User: How can a nanobody grip a surface where acidic and basic side chains sit among tyrosines, nonpolar patches and exposed backbone? My target is an SMI1/KNR4 family protein from Micromonosporaceae.

Target sequence: MDDLTRADLENVLPREGFAPDSYRLHGGIGANECYVLDLGPAGLEVYYSERGMKGSLRVFRTEGEACTYFLELLRRDLTTRRQQ

Starting nanobody: EVQLVESGGGLVQPGGSLRLSCAASGFTVGDYLVSWVRQAPGKGLEWIGRIKSSGATAYNPSLKSLVTISRDNSKNTLYLQMNSLRAEDTATYYCARRIFFRNAPFSPDLRYNFYWGQGTTVTVSS

The two are predicted to dock like this:
């Protein structure tokens, strides 16, 4: 099975119609009201950023697991819909 | 205490327009992502759209051309403008704001991790 990478998500997320202001793939500095994928000290971090805080933080040891989880999370959260 | 109170519902003719209001208290509406959601009789919850603290909006693709979300920060109030209403738009309309938890598992399910109001009912009479 080919594992998803952050480079893959750079193409997949716009194609699936997610609003660009709903996610960050390369760290969460300044992020707000969006999902963040960031490399942390214990692995790849996935969380929801709000008001400078990390909500529901999950840590993955592989990029493929983190990216798969991130994509499924965005698919389940309808607030991430694209705007035209 | 966080509260959301929807108003502006009522009976409207097909093809008509209606603006719903969501008055927020216990938080500043302009500091949070807030959503509109509806539930038709006998149906599940349907997400309509949201506005971010920045003012950026996003909508359910199936409803995008029919609705507009706006906000008046001086009144701490969110609005839903609906146009070209049809019988299938008959529903109870709610606004909702996410409850933030640092350590709780994330759930995008609108029923469990959101503050939301009692709703306002819109009936589109055919």

Reply: It has to cover nonpolar surface while giving partners to the polar groups it takes away from water. All structures and binding effects here are computed, not measured. Numbering is sequential along each chain. Every mutation is in the binder, and each variant is compared with the template, the best design so far.

User: What does Tyr32Phe do in CDR1?

Reply: It is predicted to bind about as well, so the template stays. Either ring rests against target Glu50 and Arg51, which suggests that the hydroxyl adds little.

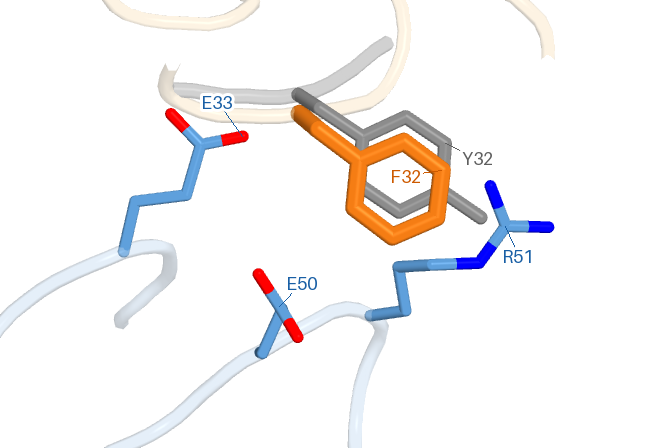
Tyr32Phe, with the old side chain in gray, the new one in orange, and target Glu33, Glu50 and Arg51 in blue. The close-ups each come from a single predicted structure, whose polar contacts are dashed; the discussion ignores those that don't recur across predictions.

User: And Ala58Asn in CDR2?

Reply: This variant comes out ahead in the prediction and becomes the template. Alanine only lies against target Arg81. Asparagine hydrogen-bonds to the backbone of target Thr79, Arg81 and Gln83 and touches Arg82. An amide both donates and accepts hydrogen bonds, which probably suits this exposed loop.

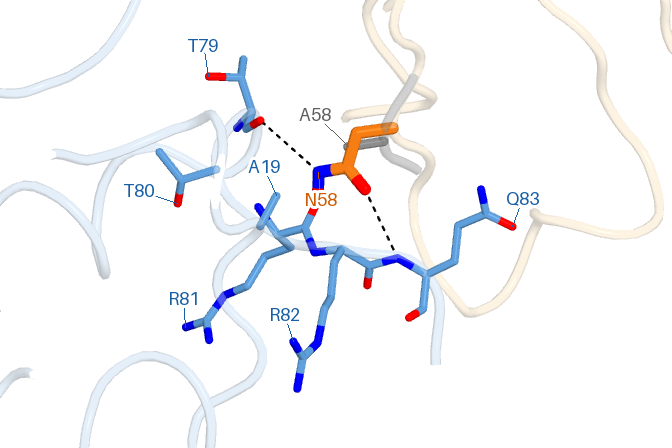
Ala58Asn beside the target loop from Thr79 to Gln83.

User: How about Asp31Tyr in CDR1?

Reply: The prediction is about level, and Asp31 stays. Its salt bridge with target Arg51 gives way to a ring lying against the same arginine, so one contact may make up for the other.

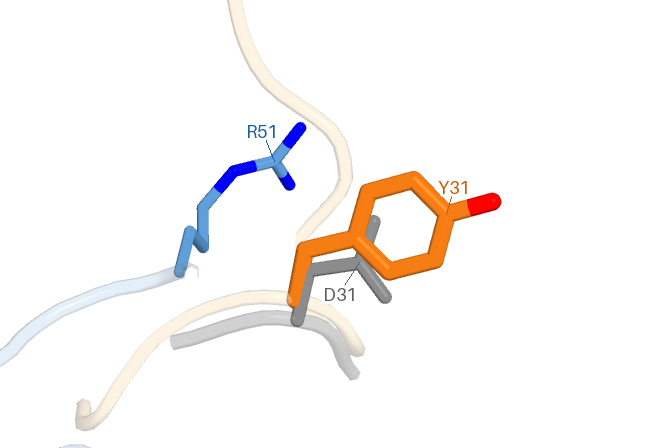
Asp31Tyr next to target Arg51.

User: What if Lys52Asp and Asn58Val in CDR2 come with Pro108Asp in CDR3?

Reply: That variant is predicted to bind worse and is dropped. Lys52 hydrogen-bonds to the backbone of target Asp21 and Asn32, whereas aspartate loses those bonds and brings a like charge near Asp21. Val58 touches target Gln83 but cannot make the amide's hydrogen bonds. Position 108 only grazes target Arg76 either way. The CDR2 mutations are plausible causes, though neither is isolated.

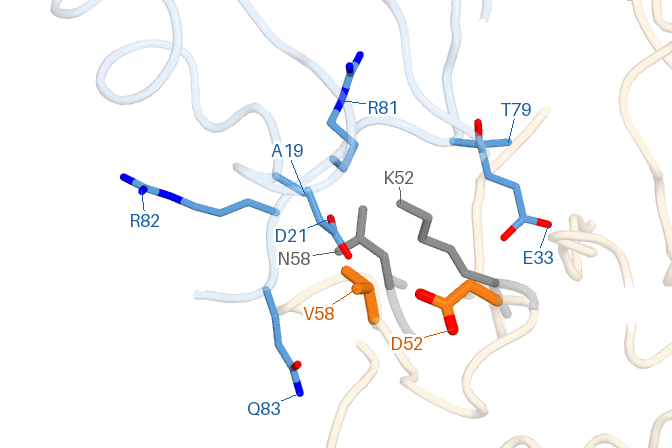
Asn58Val and Lys52Asp with target residues including Asp21, Glu33 and Gln83.

User: What happens with Leu110Asp in CDR3?

Reply: It is predicted to bind better, and the template now includes it. Leucine hardly reaches target Arg76 and Asp77. Aspartate settles against both and against Leu78, whose backbone it hydrogen-bonds. The closer fit apparently outweighs the like charge of target Asp77 and the loss of some contacts from binder Arg50 and Asn58.

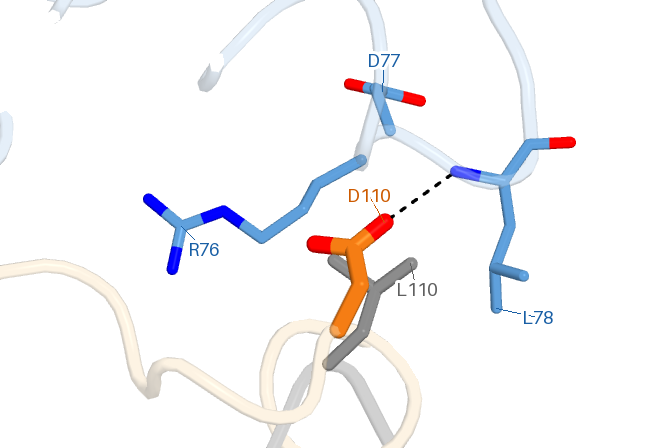
Leu110Asp with target Arg76, Asp77 and Leu78.

User: What about Leu33Asn in CDR1 with Arg98Ile and Phe106Asn in CDR3?

Reply: It comes out far behind in the prediction, and the pose shifts. Arg98 has a salt bridge to target Asp77, a hydrogen bond to Tyr35 and contact with Tyr48. Phe106 nestles among target Tyr35, Tyr48, Ser56 and Leu73. Neither replacement holds a lasting contact, while Asn33 still meets target Glu33. Vacating that largely aromatic patch is probably costly, but the mutations cannot be judged separately.

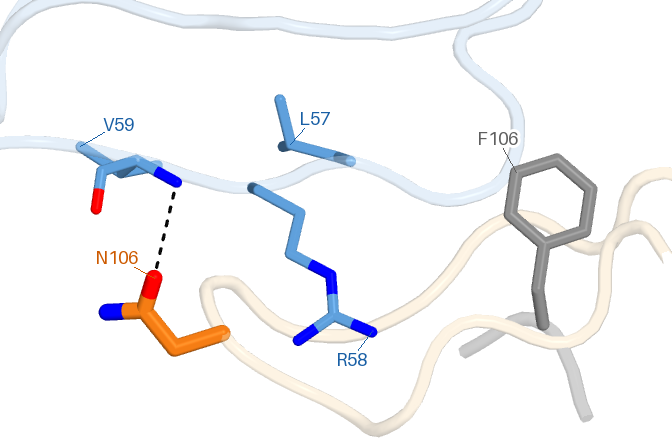
Phe106Asn, with the old binder laid onto the new pose, near target Leu57, Arg58 and Val59.

User: Does Pro108Gln in CDR3 matter?

Reply: Predicted binding hardly moves, so proline stays. Both residues merely brush target Arg76, consistent with a position at the edge of the interface.

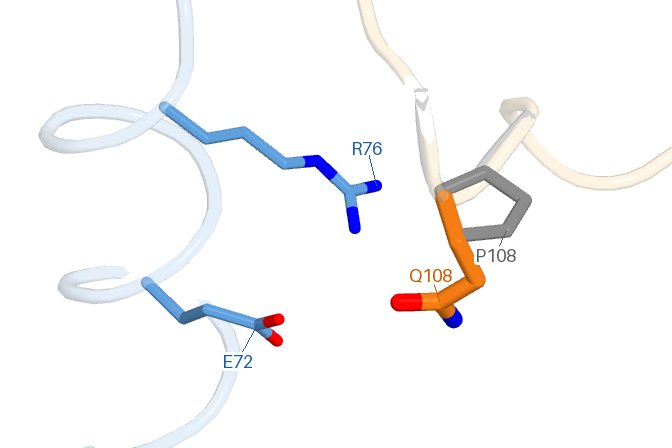
Pro108Gln near target Glu72 and Arg76.

User: And Ser53Pro in CDR2?

Reply: This one is predicted to bind far worse. Serine hydrogen-bonds to target Glu33 through both its backbone and its hydroxyl. Proline still touches Glu33 but has neither a backbone NH nor a hydroxyl, which likely leaves the carboxylate short of partners.

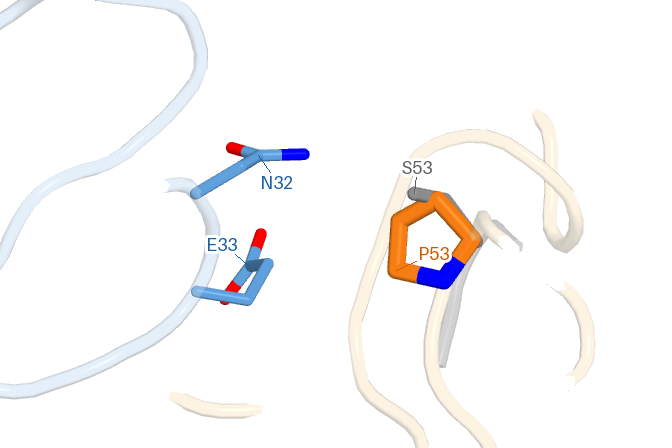
Ser53Pro beside target Asn32 and Glu33.

User: What does Arg50Ala do in the same loop?

Reply: The prediction puts it far behind the template. Arginine forms a salt bridge with target Asp21, while alanine just skims target Thr79. The pose shifts, and binder Lys52 and Phe106 lose contacts too, so the charge pair may help position the whole nanobody.

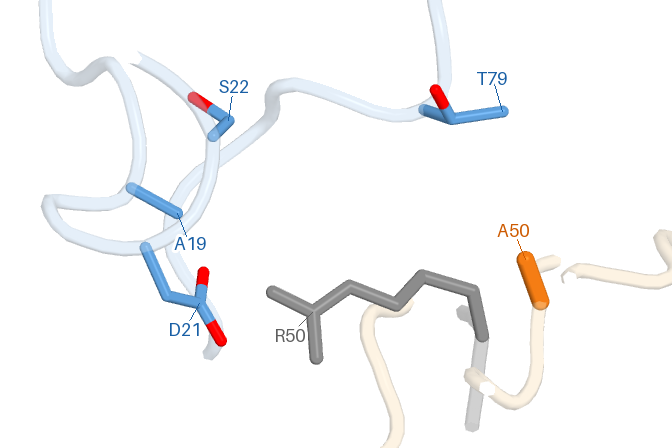
Arg50Ala with target Ala19, Asp21, Ser22 and Thr79.

User: How does Asp31Asn fare?

Reply: It roughly ties in the prediction and is not kept. The neutral amide gives up the salt bridge and retains only faint contact with target Arg51 and Glu33. Since tyrosine is also tolerated, that bridge seems to be worth little.

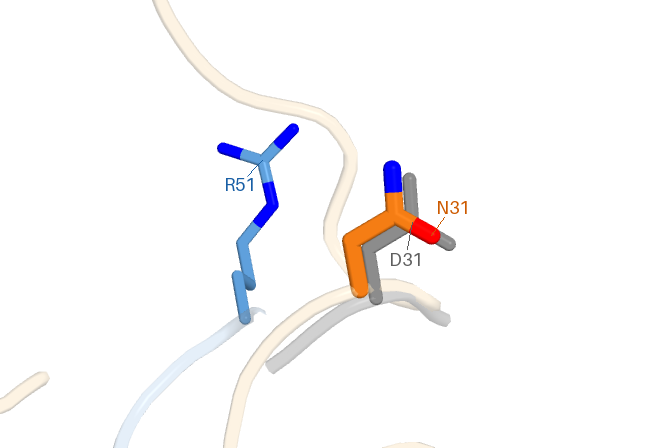
Asp31Asn next to target Arg51.

User: What about Lys52His, Arg98Trp and Phe106Gly together?

Reply: They are predicted to bind far worse, with a shifted pose. His52 hydrogen-bonds to target Glu33 in place of lysine's bonds to the Asp21 and Asn32 backbone. Trp98 still meets target Tyr48 but loses the links to Tyr35 and Asp77, and Gly106 has no side chain to fill the ring's place. Binder Phe101 also loses its backbone pairing with target Ser56. Any of these losses could contribute.

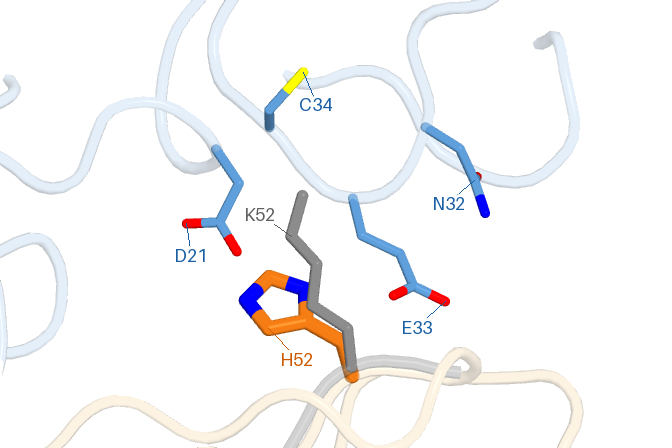
Lys52His among target Asp21, Asn32, Glu33 and Cys34.

User: And Leu33Tyr alone?

Reply: It falls far behind in the prediction. Tyrosine keeps leucine's contact with target Glu33 and adds hydrogen bonds to the side chain and backbone of target Thr79, while binder Lys52 switches a backbone bond from target Asn32 to Glu33. These contacts do not explain the loss, though the ring may be too bulky here.

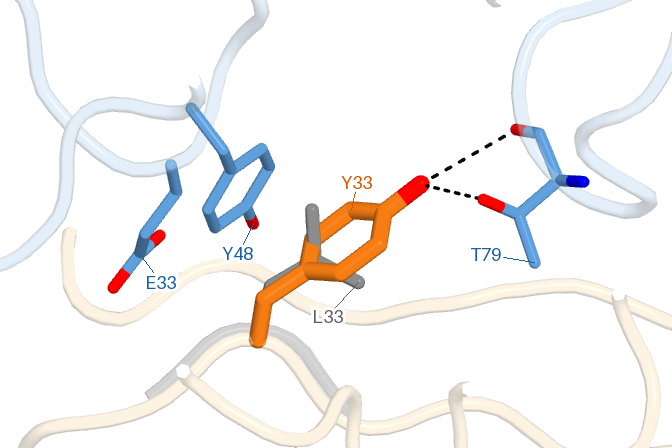
Leu33Tyr with target Glu33, Tyr48 and Thr79.

User: What does Phe100Tyr do in CDR3?

Reply: The variant is predicted to bind far worse. Phenylalanine lies across target Glu50, Met53, Lys54 and Gly55, and tyrosine keeps only Glu50 and Gly55. Its hydroxyl gains no hydrogen bond to the target and may keep the ring from seating properly.

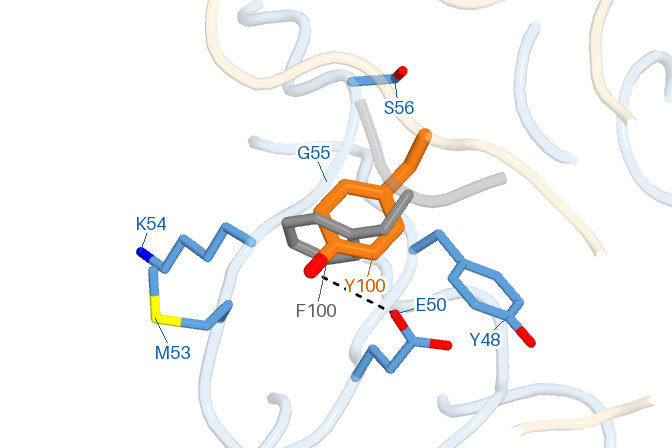
Phe100Tyr against target Glu50, Met53, Lys54 and Gly55.

User: And Phe100Trp?

Reply: It comes out about even in the prediction, so Phe100 stays. Tryptophan loses target Lys54 but covers Tyr48, Glu50, Met53 and Gly55, and hydrogen-bonds to Glu50. Size alone therefore seems not to be tyrosine's problem. Keeping Met53 covered and finding a partner for the ring's polar group may be the difference.

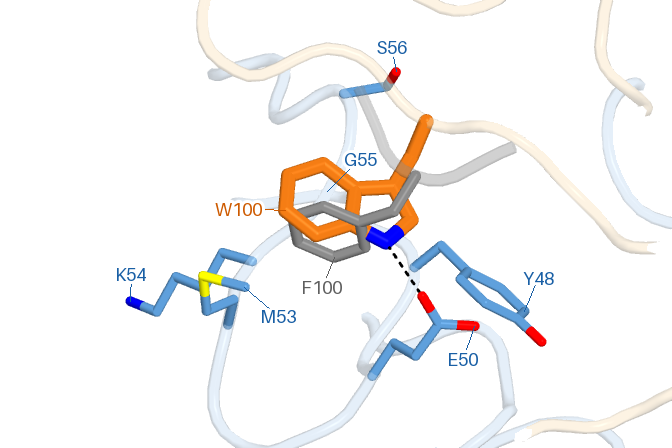
Phe100Trp against target Tyr48, Glu50, Met53 and Gly55.

User: What about Leu33Thr in CDR1 with Phe101Tyr and Phe114Ile in CDR3?

Reply: This variant is predicted to bind better, and all three mutations enter the template. Where leucine simply touches target Glu33, threonine adds hydrogen bonds from its backbone and hydroxyl. Tyr101 retains the backbone pairing with target Ser56, and Ile114 sits against target Leu78 and Thr79 as phenylalanine does. Binder Ser35, Trp47 and Asn60 also gain contacts along that loop. Thr33 shows the clearest chemical change, but the credit belongs to the set.

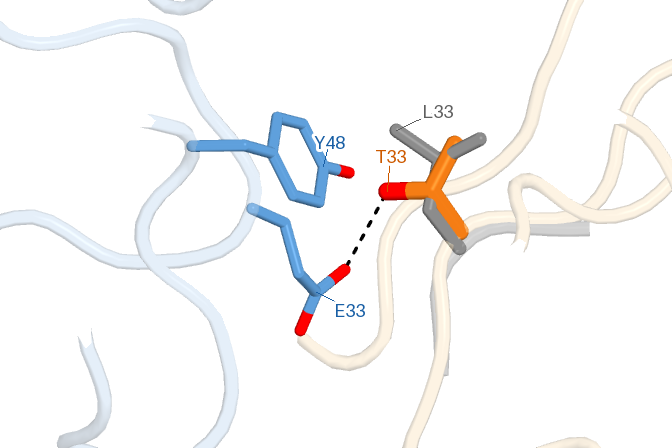
Leu33Thr beside target Glu33 and Tyr48.

User: How does Tyr32Thr in CDR1 fare with Arg102Thr and Ala104Ser in CDR3?

Reply: It lands far behind in the prediction and is set aside. Thr32 hydrogen-bonds to target Glu50 but gives up the ring's cover of Glu50 and Arg51. Position 102 stays marginal near target Met53, and position 104 keeps its backbone bond to target Ser56. Binder Thr33, Trp47 and Lys52 lose contacts, although binder Arg97 gains a salt bridge to target Glu50. Losing the ring is a plausible cause, given that phenylalanine is tolerated, but no variant isolates it.

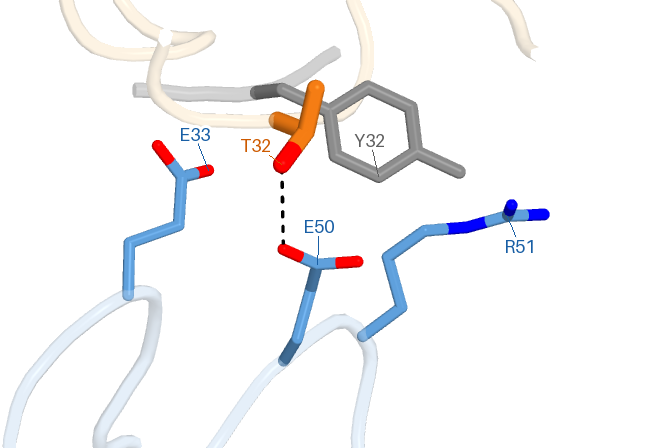
Tyr32Thr with target Glu33, Glu50 and Arg51.

User: Which design ranks highest overall?

Reply: The one carrying Leu33Thr, Ala58Asn, Phe101Tyr, Leu110Asp and Phe114Ile. It is predicted to bind far better than the start, and its interface is modelled with confidence.

Its sequence: EVQLVESGGGLVQPGGSLRLSCAASGFTVGDYTVSWVRQAPGKGLEWIGRIKSSGATNYNPSLKSLVTISRDNSKNTLYLQMNSLRAEDTATYYCARRIFYRNAPFSPDDRYNIYWGQGTTVTVSS

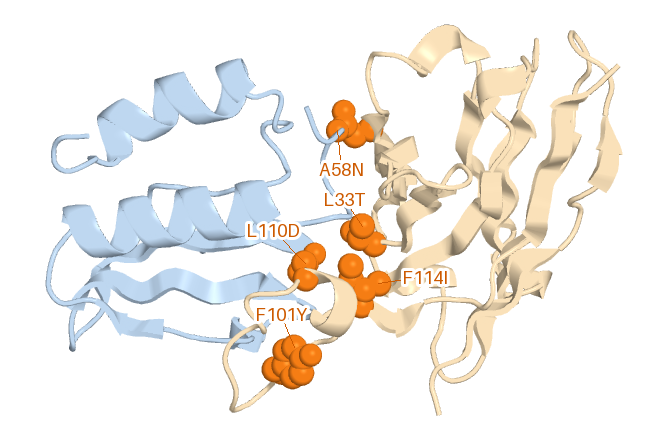
The whole final complex, with the target in pale blue, the binder in pale orange and the side chains that differ from the start as orange spheres.

User: So what does this target want from a binder?

Reply: The predictions favor positive charges facing its aspartates: binder Arg50 and Lys52 at target Asp21, and binder Arg98 at target Asp77. Target Glu33 suits small hydrogen-bond donors, as binder Thr33 and Ser53 are.

They also favor aromatic cover: phenylalanine or tryptophan at binder position 100 over target Met53 and Gly55, Phe106 by target Tyr35, Tyr48 and Leu73, and probably a ring at position 32. The backbone of binder residues 101 and 104 holds target Ser56. Support for Thr33, Lys52, Arg98 and Phe106 comes from their contacts and from combined mutations only.

Along the target's C-terminal loop, the predictions prefer short polar side chains able to bond to backbone, binder Asp110 and Asn58, although Asn58's contacts are not evident in the final model. Binder Trp47 and Ile114 supply nonpolar contact there, while elsewhere positions 31 and 108 tolerate the single mutations tried.

The predictions argue against proline at binder position 53, alanine at 50, tyrosine at 33 or 100, and combinations that put an acid at 52 or remove Arg98 and Phe106. As binder Tyr33 shows, extra contacts alone do not ensure better predicted binding.